# Side-chain changes in a nanobody against a PTS EIIA component

The target is the EIIA component of the N-acetylgalactosamine-specific PTS system from Enterobacterales.

Target sequence, possibly a single domain: MIGLIVSGHLNFATGMASAVKAIAGEQENIAFIDFIESISPDELEQKMREAINAMSCQQYLFLTDLPGGTPCNRAMAIMMQNPSVEVLAGVNLPMIVNAGI

Starting nanobody, numbered sequentially like the target: QVQLVESGGGSVQAGGSLRLSCAASGSISSIKIMAWFRQAPGKGREGVAVIDGGTYYADAVKGRFTISQDNAKNTLYLQMNSLKPEDTAMYYCAAGRSFIVTDWDGFELFMNYWGQGTQVTVSS

Modelled complex:
């Protein structure tokens, strides 16, 4: 089972979540994490780790808004420490919907 | 379906404490996130605290309120200390099926289940 973590700047992730729900309904094993102004990059990374722990999956795929952005870089930091984690950047709605399979 | 039932509301003098409880029943294995919201008379509903693997608090309650959960009994708690008249509101338990991290408007929008509310009144 692959867990999905969608993350991006400001309301990117929850904006995508609303569209995913409308198109594909409620999805299991997917988390949506906004990098909002009130949290630091360290807090974002901690929230990413918490999402992984809450899912109990064998593998994880981060779907991030922008190559080189903080969500992508922090997801990559997790990937460097955890071989079960992969990261994509520059995602769009079809990529998120199709990854949910 | 999930049902949420709040209890523990009441009247208290400023400076006092109350402990709210929220009992969850039904398909509770689907719940990924739980929260407390509140609505004061004549105001919009606002977030108070969220628990989803970590805890998040509204600025107005940080250091005074503590959200916690007894997973064995599927009960959510809100310990409210150092209560102020501004804390007077109907308090709602909420639960969501998606793990989300966002602002308070987003948390409210993505909650799938809501309790009926329990009144907290703090007199000066």
């Amino acid at each position: 089972m692959i867990g999905l973590i969608v993350s991006g700047h400001l309301n990117f992730a929850t904006g995508m979540a609303s569209a995913v729900k409308a198109i594909a309904g409620e999805q299991e094993n997917i988390a949506f994490i906004d990098f909002i102004e009130s949290i630091s990059p360290d807090e974002l990374e901690q929230k990413m780790r918490e999402a992984i722990n809450a899912m109990s999956c064998q593998q994880y795929l981060f779907l991030t808004d922008l190559p080189g952005g903080t969500p992508c870089n922090r997801a990559m930091a997790i990937m460097m420490q955890n071989p079960s984690v992969e990261v994509l950047a520059g995602v769009n709605l079809p990529m998120i919907v199709n990854a949910g399979i | 379906q999930v049902q949420l039932v709040e209890s523990g509301g009441g009247s208290v003098q400023a400076g006092g404490s109350l402990r709210l409880s929220c009992a969850a029943s039904g398909s509770i294995s689907s719940i990924k996130i739980m929260a407390w919201f509140r609505q004061a008379p004549g105001k919009g509903r606002e977030g108070v605290a969220v628990i989803d693997g970590g805890t998040y608090y509204a600025d107005a309650v940080k250091g005074r309120f503590t959200i916690s959960q007894d997973n064995a009994k599927n009960t959510l708690y809100l310990q409210m200390n150092s209560l102020k008249p501004e804390d007077t509101a109907m308090y709602y338990c909420a639960a969501g099926r998606s793990f989300i991290v966002t602002d308070w408007d987003g948390f409210e929008l993505f909650m799938n289940y809501w309790g009926q509310g329990t009144q907290v009144t703090v007199s000066s």

All structures and effects on binding described here are computed predictions, not measurements.

## 1. I100Y

As far as binding the target goes, I100Y is predicted to be highly detrimental. In the starting binder, I100 of the CDR3 loop rests against target F32. With tyrosine there, no reliable bound arrangement emerges, which suggests that the site cannot accommodate a large, hydroxyl-bearing ring. I100 stays.

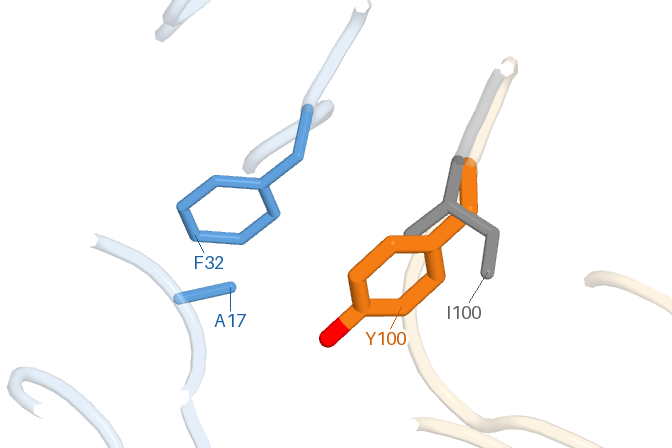
I100Y beside target A17 and F32, with the old side chain gray, the new one orange and target residues blue. Only one of the repeated predictions is pictured each time, with dashes for its possible hydrogen bonds; only those that persist from model to model count as bonds in the text.

## 2. G53L

Carrying G53L, the modelled complex appears less stable than the starting one. G53, in the binder's CDR2, only grazes target E50, whereas leucine lies against both E50 and A51. Binder F99 loses its contacts with those same residues, so the leucine probably competes with it for space. A new hydrogen bond from binder Y56 to target K47 does not compensate, and the change is dropped.

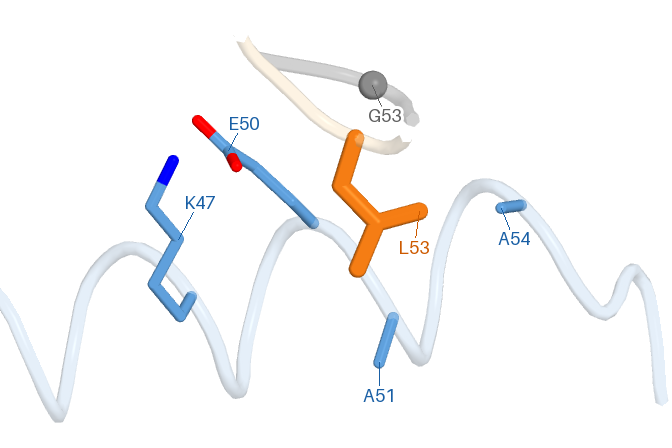
G53L with target K47, E50, A51 and A54.

## 3. T102K

If the binder is given T102K, it is predicted to bind the target far worse. T102, in CDR3, nestles against target T14 and D34 and hydrogen-bonds to D34. Lysine might seem a natural partner for aspartate, yet the variant has no dependable docked position. The site appears to need a short side chain, and threonine is retained.

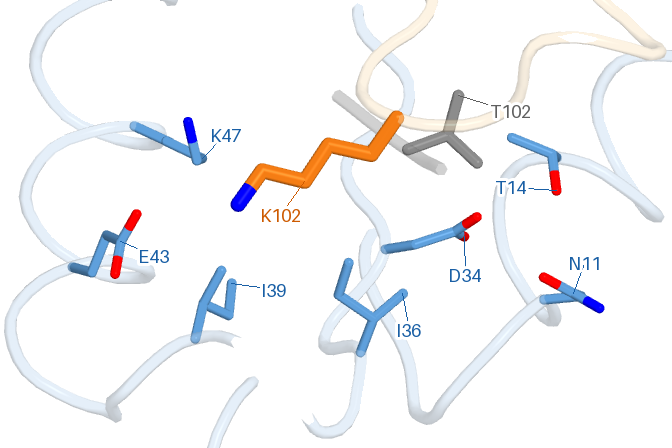
T102K among target residues including N11, T14, D34 and I36.

## 4. N112P

With N112P installed, the nanobody is expected to be an inferior binder. Its CDR3 residue N112 donates a hydrogen bond to target E26, which proline cannot do. Binder R97 also loses its packing and salt bridge with E26, perhaps because the rigid proline reshapes the base of the loop. The change is discarded.

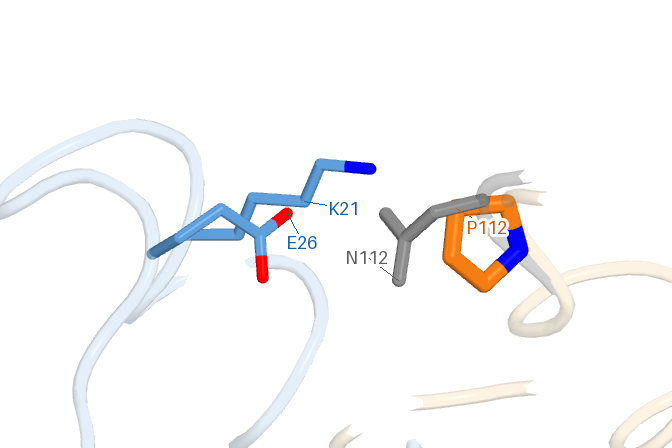
N112P near target K21 and E26.

## 5. G54H

Where G54H is made, the predicted affinity slips. The binder's CDR2 glycine hardly reaches target E50, while histidine leans on it and hydrogen-bonds to both E50 and Q46. Elsewhere, binder Y56 bonds to target K47, and binder R97 switches its salt bridge from target E26 to E28. The added bonds may come at the cost of a shifted fit, and G54 stays.

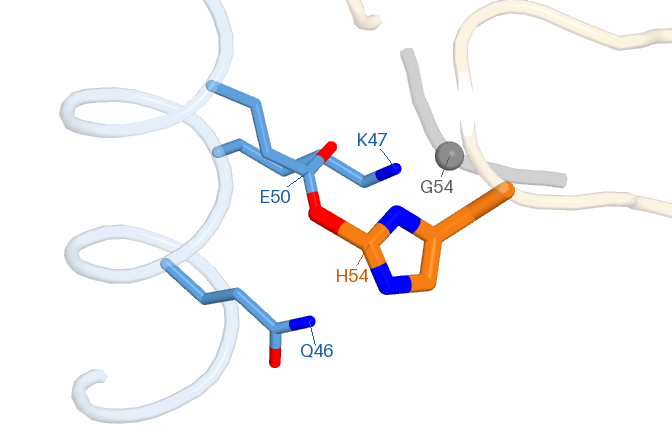
G54H with target Q46, K47 and E50.

## 6. S98V

For the S98V variant, binding is expected to be stronger than for the starting design. Serine at this CDR3 position merely brushes target E26. Valine settles against E26 and F32, and binder Y56 gains a hydrogen bond to target K47. A small nonpolar group plausibly helps by covering part of the F32 ring. This variant becomes the best design so far.

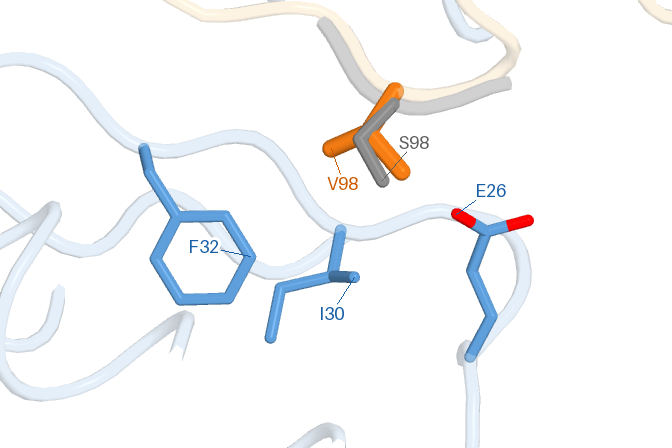
S98V with target E26, I30 and F32.

## 7. Y56I+T102R

As far as binding goes, Y56I+T102R is predicted to be strongly detrimental. In CDR2, isoleucine gives up the tyrosine's hydrogen bond and most of its contact with target K47. R102 still touches target T14 and D34, but its hydrogen bond moves from D34 to T14. Binder D103 also loses its bond to target N11, and binder F110 leaves target S18. The result echoes T102K, although either change could contribute, and neither is kept.

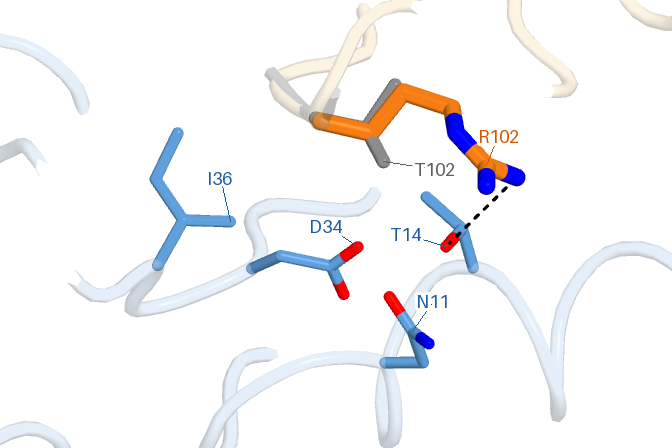
T102R, one of the two changes, with target N11, T14, D34 and I36.

## 8. G53L

Carrying G53L, now alongside V98, the modelled complex appears less stable than the best design so far. Leucine again occupies target E50 and A51, and binder F99 again loses E50. Binder D52 moves away from the like charge of E50 but also forfeits a salt bridge with target K47. Crowding remains the likely explanation, and glycine is retained.

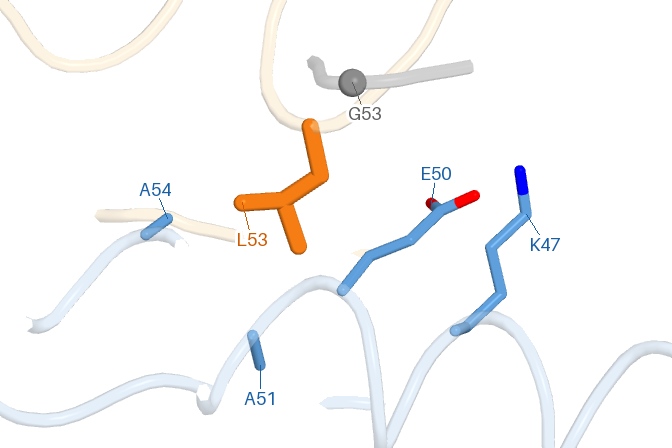
G53L in the V98 background, with target K47, E50, A51 and A54.

## 9. V101R

If the binder is given V101R, it is expected to bind much more weakly. The backbone of V101 in CDR3 hydrogen-bonds to target strand residues F32 and D34, while its side chain meets I33 and K47. Arginine preserves all of this and adds a salt bridge to target E50, so the contacts do not explain the loss. Confining a positive charge beside K47 is one possible cost. V101 stays.

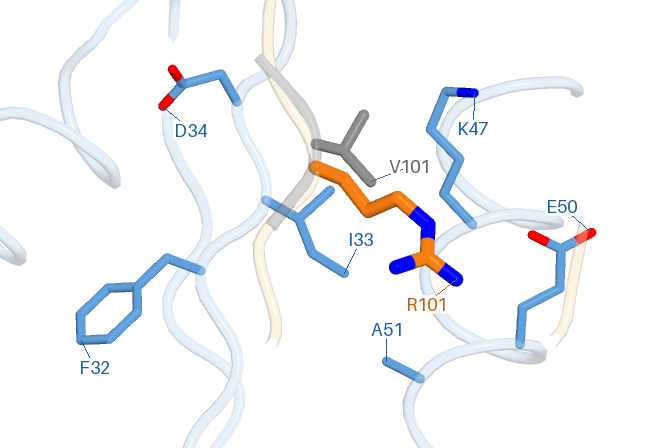
V101R with target F32, I33, D34, K47, E50 and A51.

## 10. G53A+F99Y

With G53A+F99Y installed, the nanobody is predicted to match the best design so far. Binder Y99 keeps the phenylalanine's backbone bonding to target F32 and its contacts with A31, A51 and A54. It gives up target E50, which binder A53 now touches, and the salt bridge from binder D52 to target K47 disappears. A small residue paired with an aromatic ring seems tolerable, but the pair is not adopted.

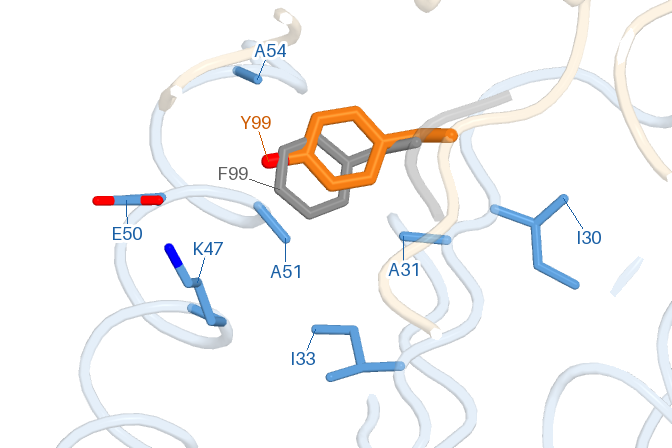
F99Y, one of the two changes, with target residues including A31, E50, A51 and A54.

## 11. L109E

Where L109E is made, the computed affinity climbs. L109, in CDR3, has no lasting contact with the target, and glutamate only skims target S18. Binder I100 regains a contact with target F32 that had faded, while binder Y56 loses its bond to target K47. The benefit may be indirect, with a polar residue helping the loop settle. E109 joins V98 in the best design so far.

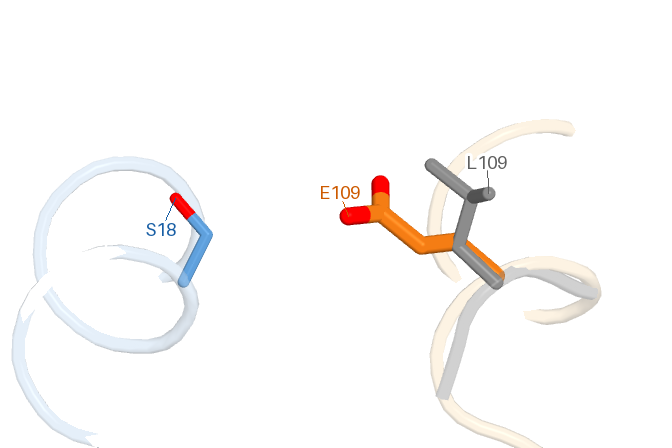
L109E near target S18.

## 12. F99I+D103E

For the F99I+D103E variant, binding is expected to be weaker than for the best design so far. Binder I99 holds the backbone pairing and target A31 and A51, but no longer reaches E50 or A54. Binder E103 touches target I36 in place of the aspartate's hydrogen bond to N11, and binder D52 loses its salt bridge to target K47. Reduced coverage of the target helix could be responsible, as could the longer acid. Both changes are dropped.

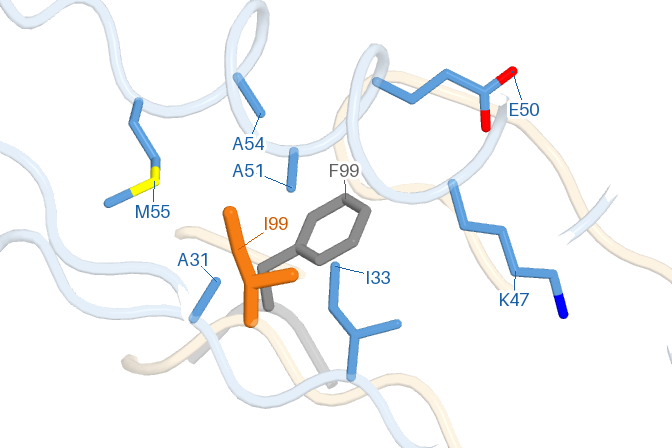
F99I, one of the two changes, with target residues including A31, E50, A51 and A54.

## 13. V101Y

As far as binding goes, V101Y is predicted to be neutral. Tyrosine maintains the backbone bonds to target F32 and D34 and the contacts with I33 and K47, and it extends to I36 and I39. Since this large ring fits, the trouble with arginine is more likely charge or flexibility than size alone. The extra contact brings no evident gain, so valine remains.

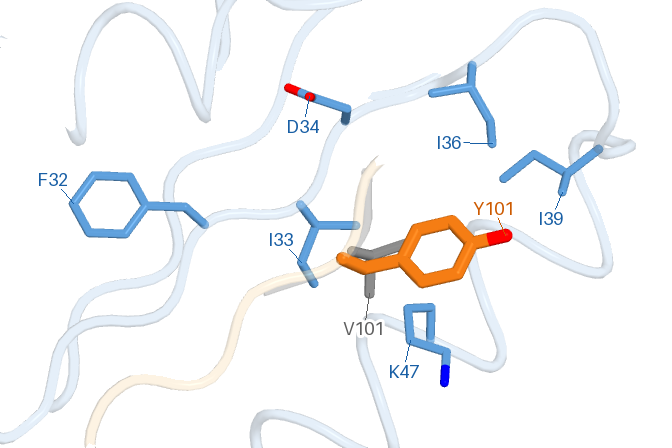
V101Y with target F32, I33, D34, I36, I39 and K47.

## 14. G53L+F99I

Carrying G53L+F99I, the modelled complex appears less stable than the best design so far. Binder L53 takes over target E50 and A51, leaving binder I99 with only A31 and its backbone pairing to F32. Binder Y56 bonds to target K47, but binder D52 loses its salt bridge there. Two aliphatic side chains apparently cannot stand in for glycine and an aromatic ring, and neither is kept.

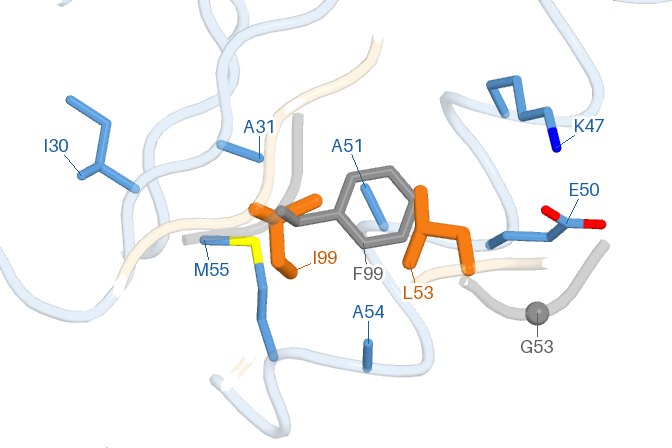
G53L+F99I with target residues including A31, E50, A51 and A54.

## 15. V98S+F107Y

If the binder is given V98S+F107Y, it is predicted to bind better. Restoring S98 gives up the valine's packing against target E26 and F32, and CDR3 position 107 makes no stable target contact with either ring. The gains lie elsewhere: K32 in the binder's CDR1 forms a salt bridge with target E28, binder F99 reaches target M55 while leaving E50, and binder I100 adds target T14. Binder D103 loses its bond to target N11.

The loop seems to reseat, though neither change can be credited alone, and valine at 98 is evidently dispensable in this setting. This variant, which retains E109, becomes the best design so far.

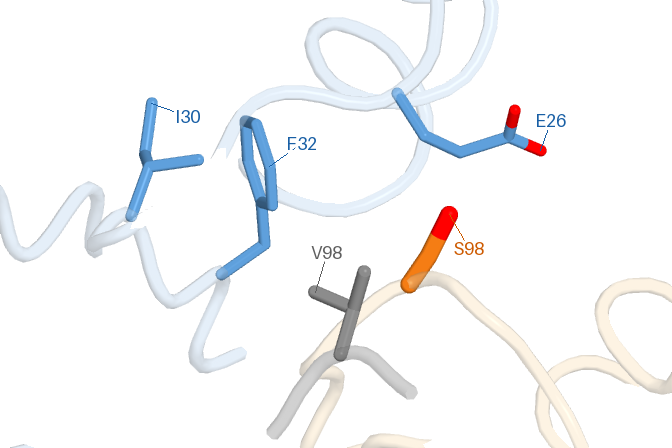
V98S, one of the two changes, with target E26, I30 and F32.

## 16. G106R+N112S

With G106R+N112S installed, the nanobody is expected to be an inferior binder. In CDR3, R106 touches target N11 and hydrogen-bonds to T14, where glycine made no steady contact. Binder S112 bonds to target E26, which N112 by now only grazes. However, binder K32 loses its salt bridge to target E28, R97 its packing against E26, and F99 its contact with A54. The new bonds may pull the binder from a better fit, and the pair is discarded.

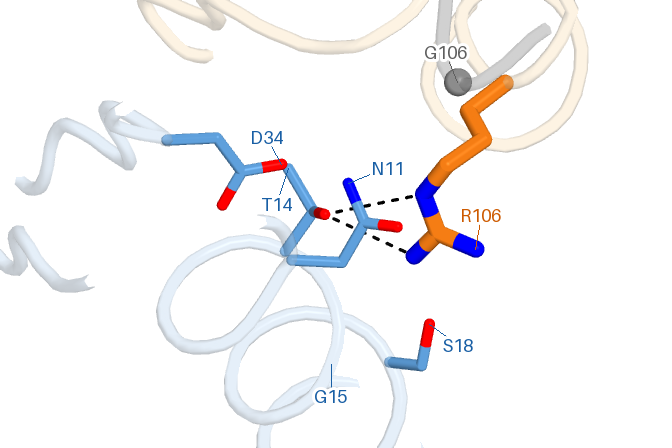
G106R, one of the two changes, with target N11, T14, G15, S18 and D34.

## 17. R97T+I100R

Where R97T+I100R is made, the predicted affinity slips. Threonine, short and uncharged, abandons the salt bridge and packing between binder R97 and target E26. Binder R100 still meets target F32 but not T14. Binder K32 loses target E28, and F99 slides from target A54 and M55 toward K47 and E50. Removing a paired charge and placing one on a nonpolar patch could both hurt, and neither change is retained.

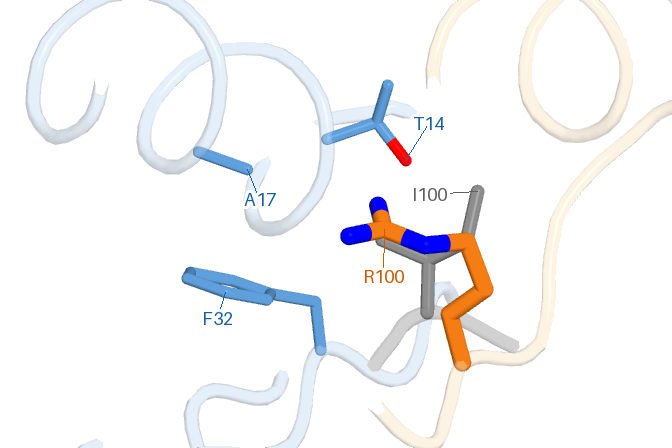
I100R, one of the two changes, with target T14, A17 and F32.

## 18. D103A

For the D103A variant, binding is expected to be far weaker than for the best design so far. Binder D103 now lies against target I36, which alanine scarcely reaches. The binder's contacts from K32 to target E28, F99 to M55 and I100 to T14 all vanish, although E109 gains a hydrogen bond to target S18. Such widespread effects suggest that the aspartate helps shape CDR3, and it stays.

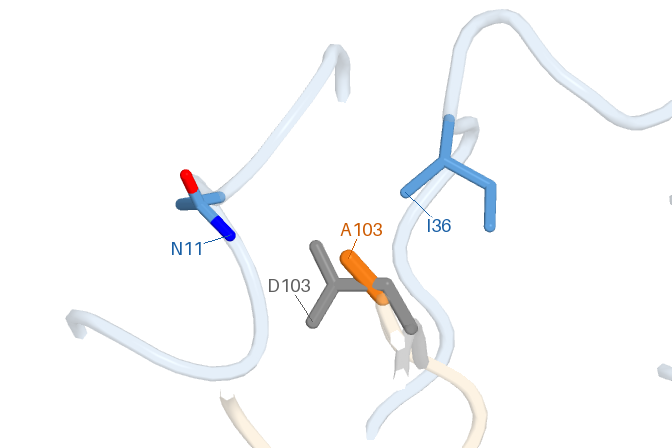
D103A with target N11 and I36.

## 19. I100M

As far as binding goes, I100M is predicted to be detrimental. Methionine touches target T14 and F32 just as isoleucine does, but binder F99 loses target A54 and M55, and binder K32 loses its salt bridge to target E28. Together with the tyrosine result, this suggests that the compact, β-branched shape of isoleucine matters as well as its hydrophobicity. I100 is retained.

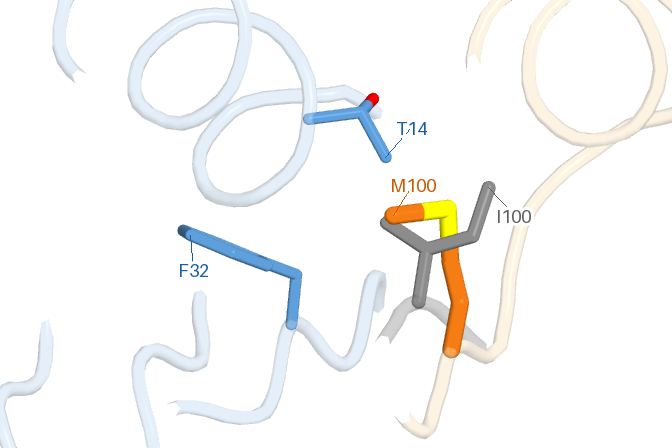
I100M with target T14 and F32.

## The resulting design

The best design overall comes from variant 15 and differs from the start by F107Y+L109E, since position 98 has returned to serine. It is predicted to bind far better than the starting nanobody, with a confidently modelled interface.

Final sequence: QVQLVESGGGSVQAGGSLRLSCAASGSISSIKIMAWFRQAPGKGREGVAVIDGGTYYADAVKGRFTISQDNAKNTLYLQMNSLKPEDTAMYYCAAGRSFIVTDWDGYEEFMNYWGQGTQVTVSS

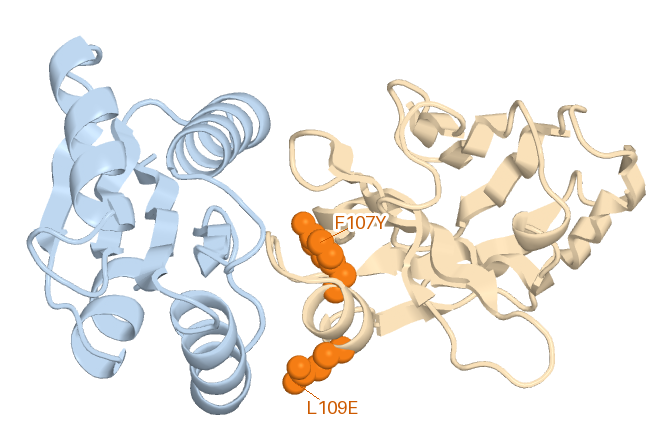
The final complex, with the target pale blue, the binder pale orange and side chains that differ from the start as orange spheres.

## What this target wants

The predictions favor a CDR3 that pairs its backbone, at positions 99 and 101, with target strand residues F32 and D34. Binder position 99 suits an aromatic ring covering target A31, A51, A54 and M55. Position 100 prefers isoleucine against target T14 and F32, and 101 accepts valine or tyrosine beside target I33 and K47. A short threonine at 102 bonds to target D34, and aspartate is favored at 103, next to target I36.

Around this core, binder F110 covers target T14, A17 and S18, while binder K32, D52 and R97 form salt bridges with target E28, K47 and E26, respectively. Glutamate is favored over leucine at binder position 109 despite little direct contact, and Y107 is supported only together with S98.

The predictions argue against bulky residues at binder positions 53 and 54, tyrosine or methionine at 100, long positive side chains at 101 and 102, alanine at 103 and proline at 112. Added contacts tend not to help when they displace those that already seat the loop.